The surface that this antibody Fv covered on its target, a DUF6883 domain-containing protein from Cyanobacteriota, combined a helical stretch near the start of the chain with neighbouring strands and loops. It offered both nonpolar and charged side chains.

Target sequence: MTSPAQFDFAIAKAQYLFSSATKPGVGGDKQKFWREVMGFESPEAIREAILTQISLDLLRSVGQNDYGERYQAIILITRPSGVSWQIRTGWIVLFGEDIARFVTAVPQRFGRQQ

Starting Fv: VH: QVQLVQSGAEVKKPGASVKVSCKAFGYTFTKYEIHWVRQAPGQGLEWVGWILPYLDMTNYAQKFQGRVTMTRDTSISTAYMELSRLRSDDTAVYYCAREDIDVPGLDIWGQGTMVTVSS VL: DIQMTQSPSSVSASVGDRVTIACRASESIRTHLNWYQQRPGKAPQLLIYAASKLASGVPSRFSGSGSGTDFTLTINSLQPEDFATYYCQQDLIFPLTFGGGTKLEIK

This is the structural model for those sequences.
């Protein structure tokens, strides 16, 4: 199993995150996690925060789909406010490429290293 | 079979609204994004906007901001686009198309819905 | 917004010809480019994604190349069913934008 050699993060994927609203647990009202919980002010800031923390050695293969090999990596993002979350990031390496393409990111747990 | 089936042609007067439906068959509706793309007669393709049905999350081209609303009903695997305050230059075929969350490209398109705006 | 410029706007060719269609982005889109084919009266169909990857079921006579700002779609050994309009499209950033199209006509 070969590891990818580089990352690619389309800003459109950060625009998804910036606009997304999710429930913080079972039930309750939707919250905009990236904007309201983490305090990001732009899609570009989200992208830069993720790219700053990601590294190739964090990637773990989680199997294949019809298009490529899927990977995940857990990163810690801490905002100037002190708000901190472990973030599970998802990536795909399309067959025939060595580029990990960003798919999405979801909060995993508040503030602590596992 | 995987397909997107759209509602029928609409004729509207300026100032009215139109709501086009797009029903998904043969795949997990919430796993894919739905994009709306229009094509005026004899013209090229223009992106209107996008919805992620899982989160009811949308993004619209600036040109349509304030006039377009994209929604969905996940219980019937159907996406909707509503365009208000119609003008004659909104006359076009409106397509819905899906995109895999993991993989780029609009891989399945609806058959298109002609919307004609005339006095 | 990223503007996509296609050239030529139309091209005449014969069955068996090799045809090349160009697409230029107003700024780098790396490999975030897709190609679509639209036959008259039909919805577009995906040909190429990620600049060079063939979509499922697309004949191998189609190929895409390029990165950054300059991209090409090549059709080797043109077939009768290939007479259509071709569109490039970037998906690096919203709004998604298409090229103006290249109409491929029979000579």
């Amino acid at each position: 199993m070969t590891s990818p050699a580089q990352f690619d993060f389309a800003i459109a994927k950060a625009q998804y995150l910036f606009s997304s609203a999710t429930k913080p647990g079972v039930g309750g009202d939707k919250q905009k996690f990236w904007r309201e919980v983490m305090g990001f002010e732009s899609p570009e800031a989200i992208r830069e925060a993720i790219l700053t923390q990601i590294s190739l050695d964090l990637l773990r293969s989680v199997g294949q789909n019809d298009y490529g090999e899927r990977y995940q990596a857990i990163i810690l993002i801490t905002r100037p406010s002190g708000v901190s979350w472990q973030i599970r990031t998802g990536w795909i390496v399309l067959f025939g490429e060595d580029i990990a393409r960003f798919v999405t990111a979801v909060p995993q747990r508040f503030g602590r290293q596992q | 079979q995987v397909q997107l089936v759209q509602s029928g042609a609409e004729v509207k007067k300026p100032g009215a609204s139109v709501k086009v439906s797009c029903k998904a068959f043969g795949y997990t509706f919430t796993k894919y994004e739905i994009h709306w793309v229009r094509q005026a007669p004899g013209q090229g393709l223009e992106w209107v906007g996008w919805i992620l049905p899982y989160l009811d999350m949308t993004n619209y081209a600036q040109k349509f901001q304030g006039r377009v609303t994209m929604t969905r009903d996940t219980s019937i695997s159907t996406a909707y686009m509503e365009l208000s305050r119609l003008r004659s230059d909104d006359t076009a075929v409106y397509y819905c198309a899906r995109e895999d969350i993991d993989v780029p490209g609009l891989d399945i398109w609806g058959q298109g819905t002609m919307v004609t705006v005339s006095s | 917004d990223i503007q996509m410029t296609q050239s030529p706007s139309s091209v005449s060719a014969s069955v068996g010809d090799r045809v090349t269609i160009a697409c230029r982005a107003s700024e780098s889109i790396r490999t975030h480019l897709n190609w679509y084919q639209q036959r008259p009266g039909k919805a577009p169909q995906l040909l190429i994604y990620a600049a060079s990857k063939l979509a499922s079921g697309v004949p191998s006579r189609f190929s895409g190349s390029g990165s950054g700002t300059d991209f090409t779609l090549t059709i080797n050994s043109l077939q009768p069913e290939d007479f259509a309009t071709y569109y490039c499209q970037q998906d690096l950033i919203f709004p998604l934008t298409f090229g103006g199209g290249t109409k491929l006509e029979i000579k």

All structures and outcomes here were model predictions, and experiments might disagree. Numbering runs sequentially along each chain. Binder residues carry VH or VL; residues without that label belong to the target. Each mutant was made from, and compared with, the reference: the best design up to that point.

## Mutant 1

VH Val103Gly scored far above the starting design and became the reference. The CDR-H3 valine had packed against target Tyr67, which glycine hardly reached. However, VH Asp100 and VL Tyr49 now met that ring, and VH Ile101 met target Val103. Removing the side chain probably let its neighbours settle closer.

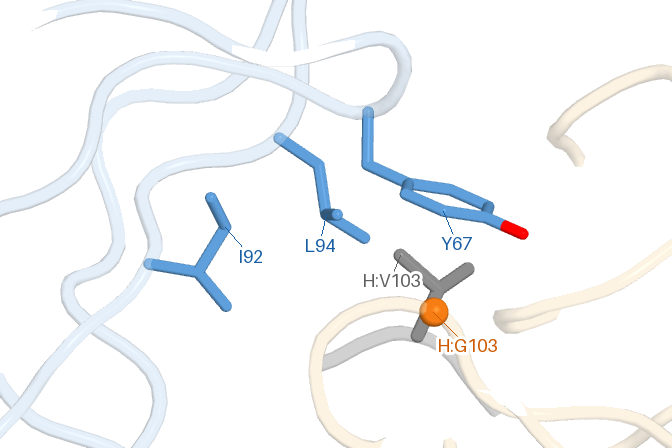
VH Val103Gly near target Tyr67, Ile92 and Leu94, with the old side chain gray, the new one orange and target residues blue. Dashes in these pictures mark polar contacts in a single prediction; the text goes by what most predictions agree on, which may be fewer bonds.

## Mutant 2

Together, VL Lys53Thr and VL Phe94His scored below the reference. In CDR-L2, threonine lost the lysine's hydrogen bond to the target Phe95 backbone and its packing against Glu97, presumably for lack of reach. In CDR-L3, histidine retained the Ala12 contact and the backbone hydrogen bond to Gln15, but stopped packing against Gln15. Either loss could have mattered.

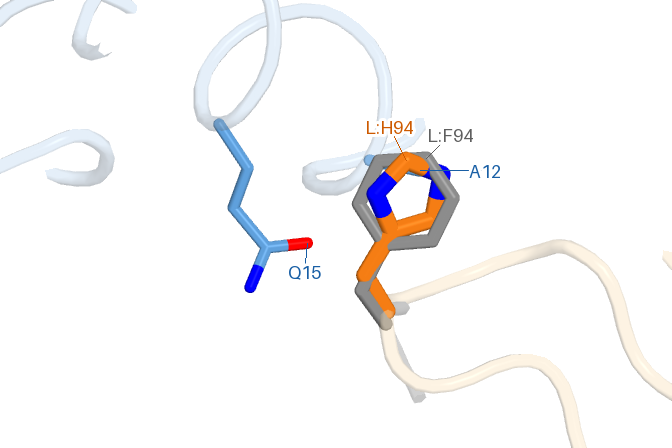
VL Phe94His beside target Ala12 and Gln15.

## Mutant 3

The pair VH Asp56Gly and VL Leu92Val scored above the reference, and both were kept. The CDR-H2 aspartate had no stable partner, and glycine only grazed Thr22. Like leucine, the CDR-L3 valine lay against Ala10 and formed backbone-to-backbone hydrogen bonds with Ile11 and Ala12. These contacts did not explain the gain.

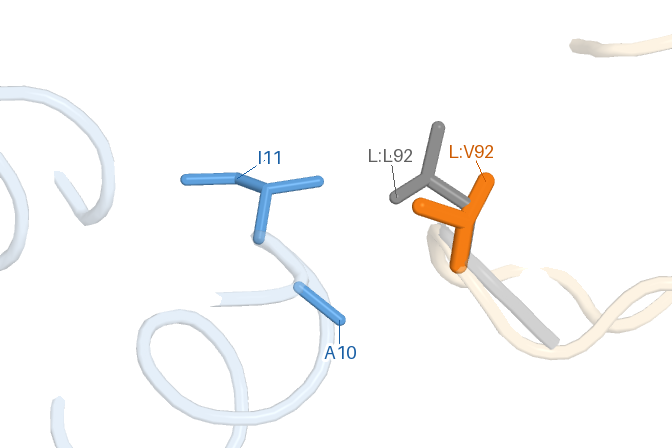
VL Leu92Val beside target Ala10 and Ile11.

## Mutant 4

With VL Arg30Val and VL His32Tyr, the Fv scored far below the reference. Both original CDR-L1 residues had held target Asp8, arginine through a salt bridge and histidine through a hydrogen bond and packing. No reliable binding arrangement was predicted, so lost charge pairing and crowding by the larger ring remained conjectures.

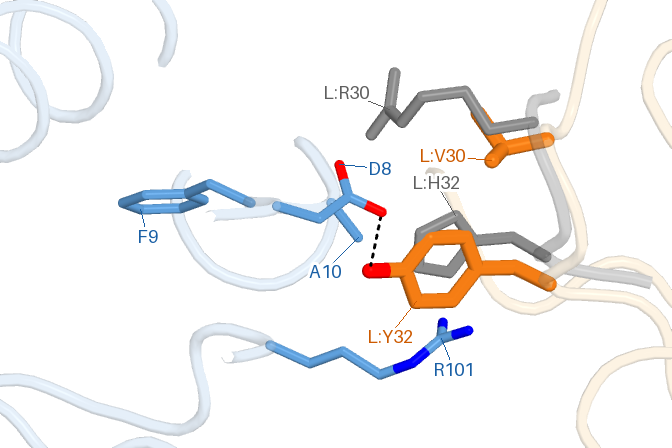
VL Arg30Val and VL His32Tyr with target Asp8, Phe9, Ala10 and Arg101.

## Mutant 5

VL Ile93Phe alone scored far below the reference. The CDR-L3 phenylalanine preserved the contact with Ile11 and added Gln15, but VL His32 lost its packing against Ala10. The bulkier ring may have gained a partner at the expense of the adjacent loop's fit.

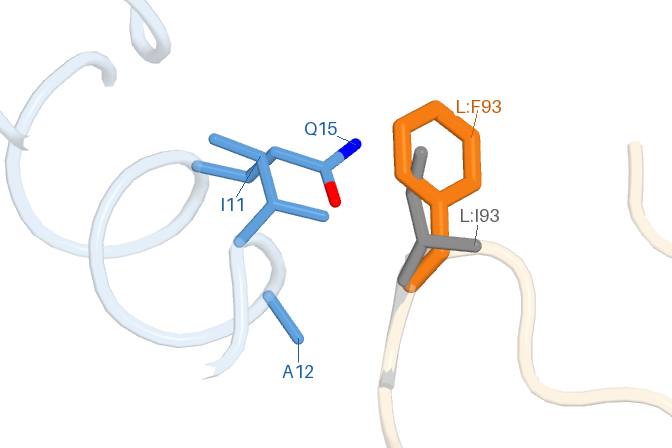
VL Ile93Phe near target Ile11, Ala12 and Gln15.

## Mutant 6

Combining the reversions VH Gly56Asp and VH Gly103Val with VL His32Phe gave a mutant that scored far below the reference. It could not be placed on the target with confidence. The previously disfavoured valine was back, and phenylalanine could not supply histidine's hydrogen bond to Asp8, but their effects were inseparable.

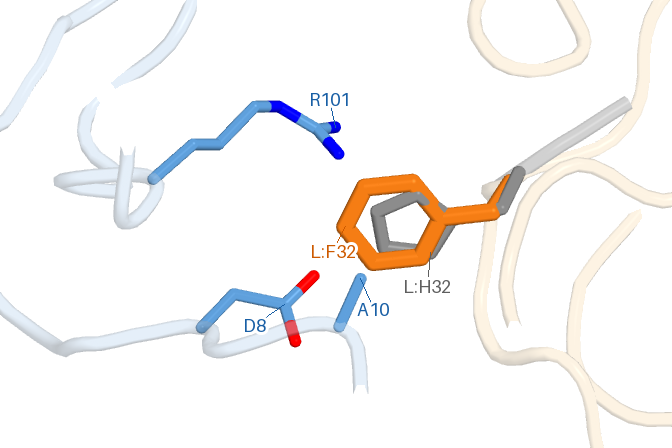
VL His32Phe with target Asp8, Ala10 and Arg101.

## Mutant 7

The triple mutant VH Trp50Asn, VL His32Asn and VL Phe94Asn also scored far below the reference. Hydrogen bonds to Asp8 and Gln15 survived, but the rings' packing disappeared: VH 50 against Tyr16, VL 32 against Asp8 and Ala10, and VL 94 against Ala12. Although VL Tyr49 gained contact with target Leu94, small polar side chains apparently could not replace all three rings at once.

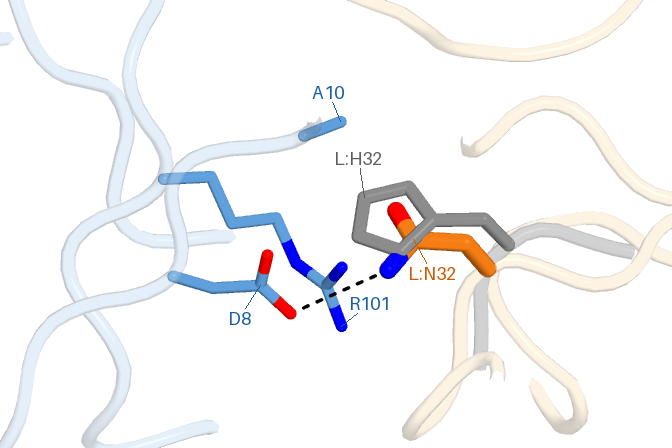
VL His32Asn with target Asp8, Ala10 and Arg101.

## Mutant 8

VH Glu33Ser, VH Met57Gly and VL Asp91Phe jointly scored above the reference and were carried forward. Where the CDR-H1 glutamate had only brushed target Tyr16, serine packed against it and formed a hydrogen bond. The CDR-H2 glycine gave up methionine's contact with Gln31, while the CDR-L3 phenylalanine lightly touched Ala10, Ala12 and Tyr16.

Nearby, VH His35 gained a hydrogen bond to Tyr16, VH Trp50 reached Ser19, and VH Glu99 formed a salt bridge with Lys13, although VH Asp102 lost its bridge to Arg70. Removing two acidic groups and a long side chain may have seated the target helix better, but no single mutation could be credited.

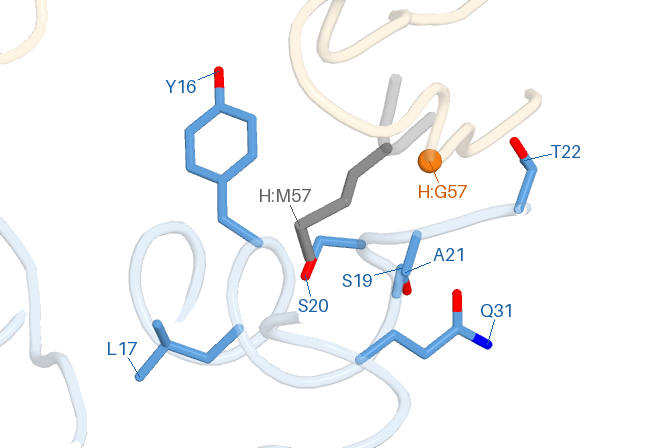
VH Met57Gly near target Tyr16, Ser19, Ser20 and Gln31.

## Mutant 9

VH Gly56Asn scored about level with the new reference, which was retained. Neither residue made a lasting target contact, suggesting that this CDR-H2 position had room for a small polar side chain but no use for it.

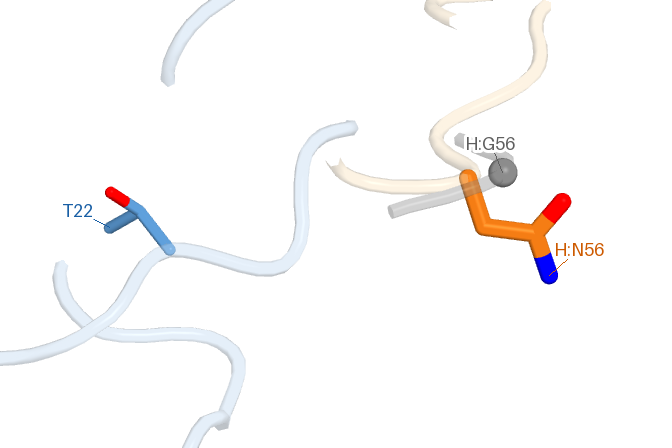
VH Gly56Asn near target Thr22.

## Mutant 10

VH Trp50Gly left the score essentially unchanged and was not adopted. Packing against Tyr16 and Ser19 vanished, as did the contact between VH Pro104 and Tyr67. The contacts did not explain this tolerance, but it hinted that the VL mutations mattered more in mutant 7, albeit on a different background.

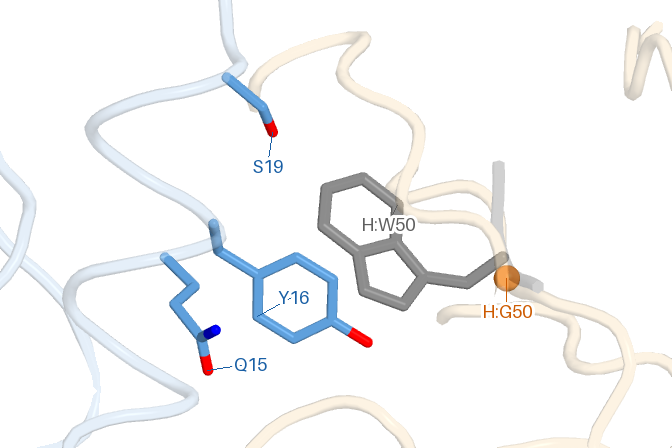
VH Trp50Gly beside target Gln15, Tyr16 and Ser19.

## Mutant 11

Pairing VH Gly56Ser with VH Ile101Gln produced a near tie, so the reference stood. Serine merely skimmed Ala21. The CDR-H3 glutamine packed against Tyr16 instead of target Val103 and kept the backbone hydrogen bond to Lys13, an interaction that needs no particular side chain on the binder.

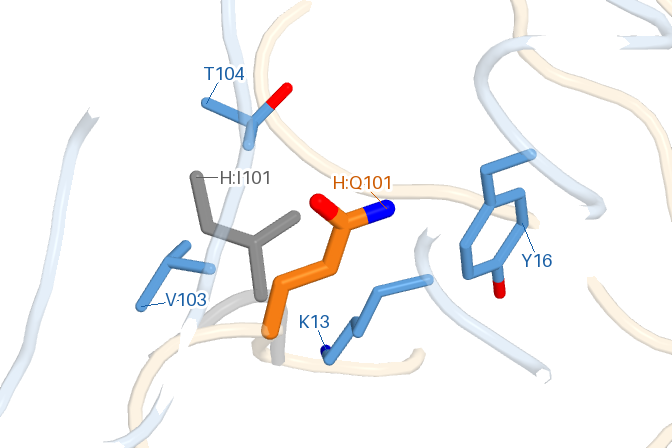
VH Ile101Gln with target Lys13, Tyr16, Val103 and Thr104.

## Mutant 12

The mutant bearing VH His35Tyr and VL Arg30Phe scored far below the reference. Neither new ring held a steady contact. Histidine's hydrogen bond to Tyr16 was gone, along with arginine's salt bridge to Asp8 and hydrogen bond to the Phe9 backbone.

Losses spread to the VH Ile101 bond with Lys13, the VL His32 packing against Asp8 and the VL Lys53 salt bridge with Glu97. A new hydrogen bond from VH Asn59 to Ser19 evidently did not compensate.

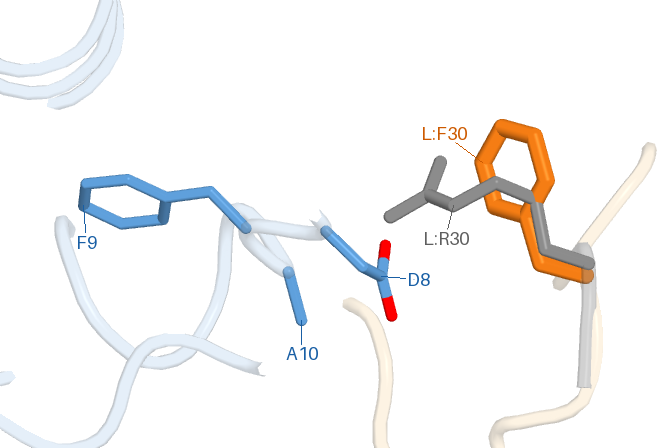
VL Arg30Phe beside target Asp8, Phe9 and Ala10.

## Mutant 13

VH Asp100Trp, VH Pro104Ile and VL Arg30Ile together scored below the reference. In CDR-H3, tryptophan kept aspartate's packing against Tyr67 without its hydrogen bond, and isoleucine lost proline's contact with that ring. The VL isoleucine scarcely reached Asp8. VH Ile101 also lost its bond to Lys13, and VL Tyr49 its contact with target Leu94. Trading polar partners for hydrophobic bulk probably contributed.

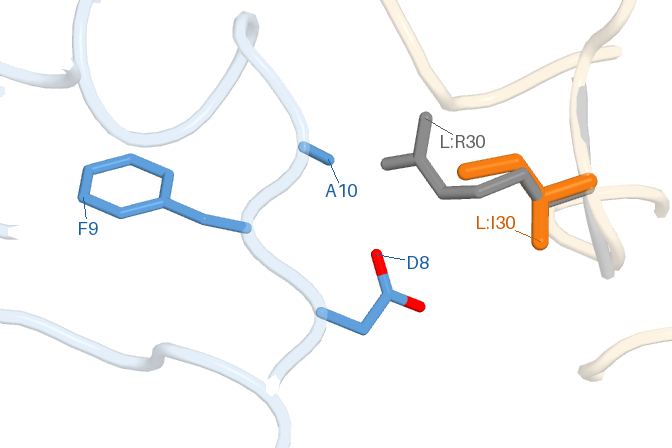
VL Arg30Ile beside target Asp8, Phe9 and Ala10.

## Mutant 14

VH Ile101Leu scored on a par with the reference and did not replace it. Like glutamine, leucine kept the backbone bond to Lys13 and exchanged target Val103 for Tyr16, apparently an even trade.

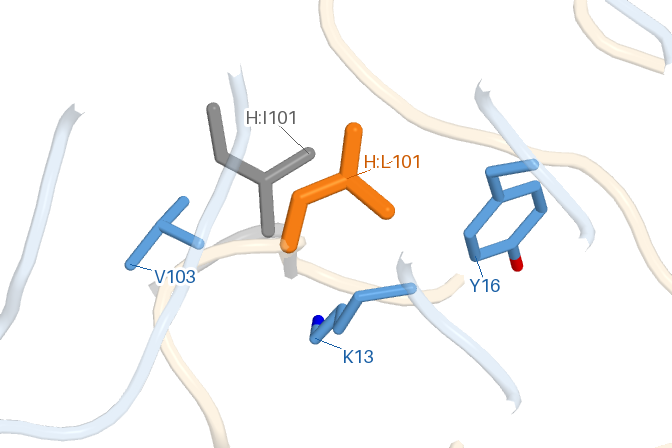
VH Ile101Leu with target Lys13, Tyr16 and Val103.

## Mutant 15

Introducing VH Pro104Tyr and VL Thr31Trp put the score far below the reference. Proline had rested against Tyr67, and the CDR-L1 threonine had hydrogen-bonded to target Arg101. Large rings may not have fitted where these compact residues sat, though the predicted complex was too uncertain to show this.

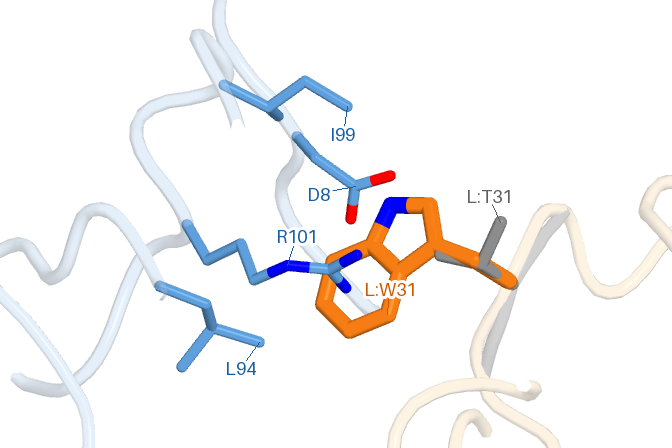
VL Thr31Trp, overlaid on the reference's pose, with target Asp8, Leu94, Ile99 and Arg101.

## Mutant 16

VH Leu52Ile made little difference to the score, and leucine stayed. Both isomers packed against Tyr16 from CDR-H2. VH Ser33 lost its hydrogen bond to that tyrosine, suggesting that this bond alone was dispensable.

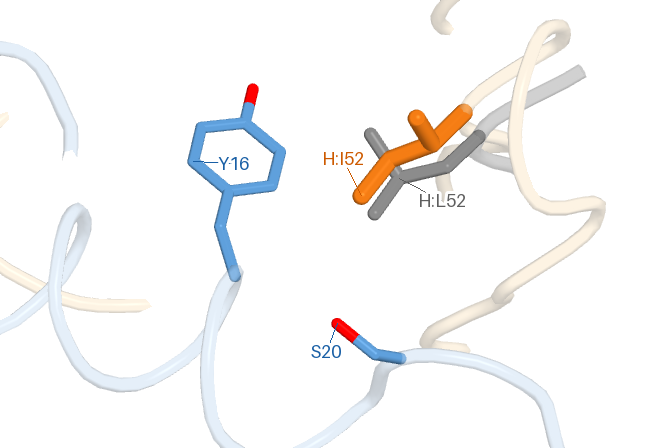
VH Leu52Ile beside target Tyr16 and Ser20.

## Mutant 17

VH Ile101Tyr roughly matched the reference and was not kept. Tyrosine likewise moved the packing from target Val103 to Tyr16 while preserving the backbone bond to Lys13. This position thus accommodated aliphatic, polar and aromatic residues.

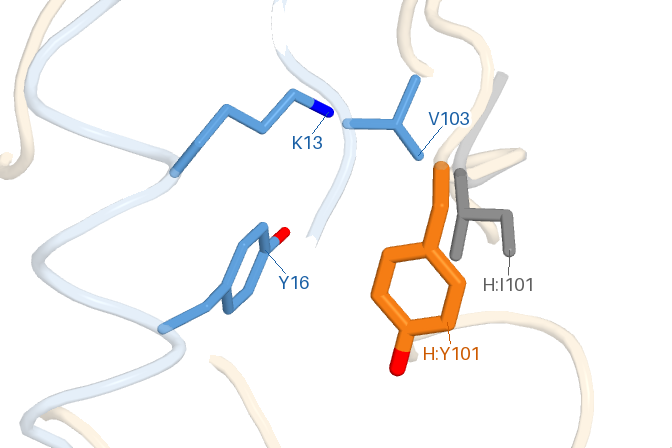
VH Ile101Tyr with target Lys13, Tyr16 and Val103.

## Mutant 18

VH Asn59Glu scored neither clearly above nor below the reference, which remained. A glancing contact with Ser19 gave way to an equally faint one with Gln15, so the added CDR-H2 charge seemingly found no useful partner.

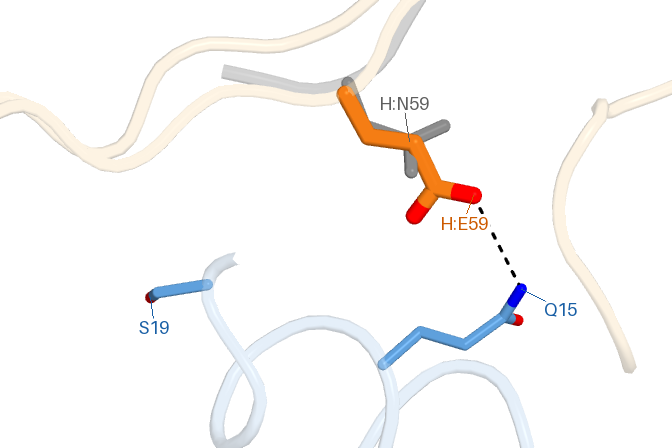
VH Asn59Glu near target Gln15 and Ser19.

## The interface as a whole

Mutant 8 was the best design overall and scored far above the start, with a confidently predicted interface. It carried VH Glu33Ser, Asp56Gly, Met57Gly and Val103Gly, plus VL Asp91Phe and Leu92Val.

Final Fv: VH: QVQLVQSGAEVKKPGASVKVSCKAFGYTFTKYSIHWVRQAPGQGLEWVGWILPYLGGTNYAQKFQGRVTMTRDTSISTAYMELSRLRSDDTAVYYCAREDIDGPGLDIWGQGTMVTVSS VL: DIQMTQSPSSVSASVGDRVTIACRASESIRTHLNWYQQRPGKAPQLLIYAASKLASGVPSRFSGSGSGTDFTLTINSLQPEDFATYYCQQFVIFPLTFGGGTKLEIK

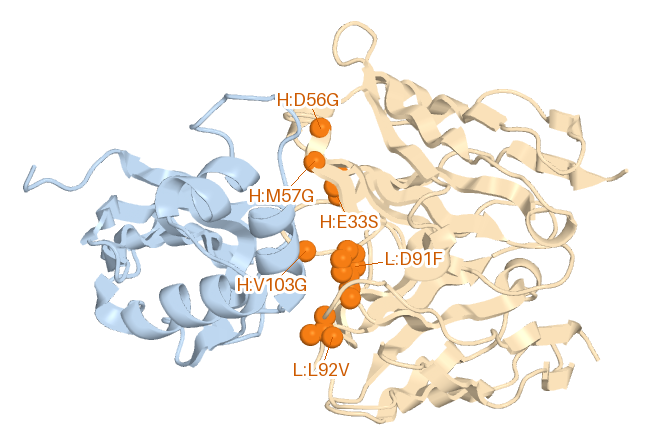
The whole final complex, with the target pale blue, the binder pale orange and side chains that differ from the start as orange spheres.

In VL, the predictions favoured polar partners for the target's charges: VL Arg30 and VL His32 for Asp8, VL Thr31 for Arg101, and VL Lys53 for Glu97. These were only mutated in combinations, so their individual weights remained uncertain. Along the stretch from Ala10 to Gln15, the preferred design combined backbone hydrogen bonds with aliphatic side chains at VL 92 and 93 and an aromatic one at VL 94.

In VH, the predictions favoured glycine at VH 103, with VH Asp100 and compact VH Pro104 against Tyr67. They also favoured small residues at VH 33 and 57 together with VL Phe91, a combination in which VH His35 bonded to Tyr16 and VH Glu99 paired with Lys13. VH 50, 52, 56, 59 and 101 tolerated some variation. The changes to avoid, by these predictions, were phenylalanine at VL 93, losing the polar hold on Asp8, and combinations that put larger rings at VH 35, VH 104 or VL 31.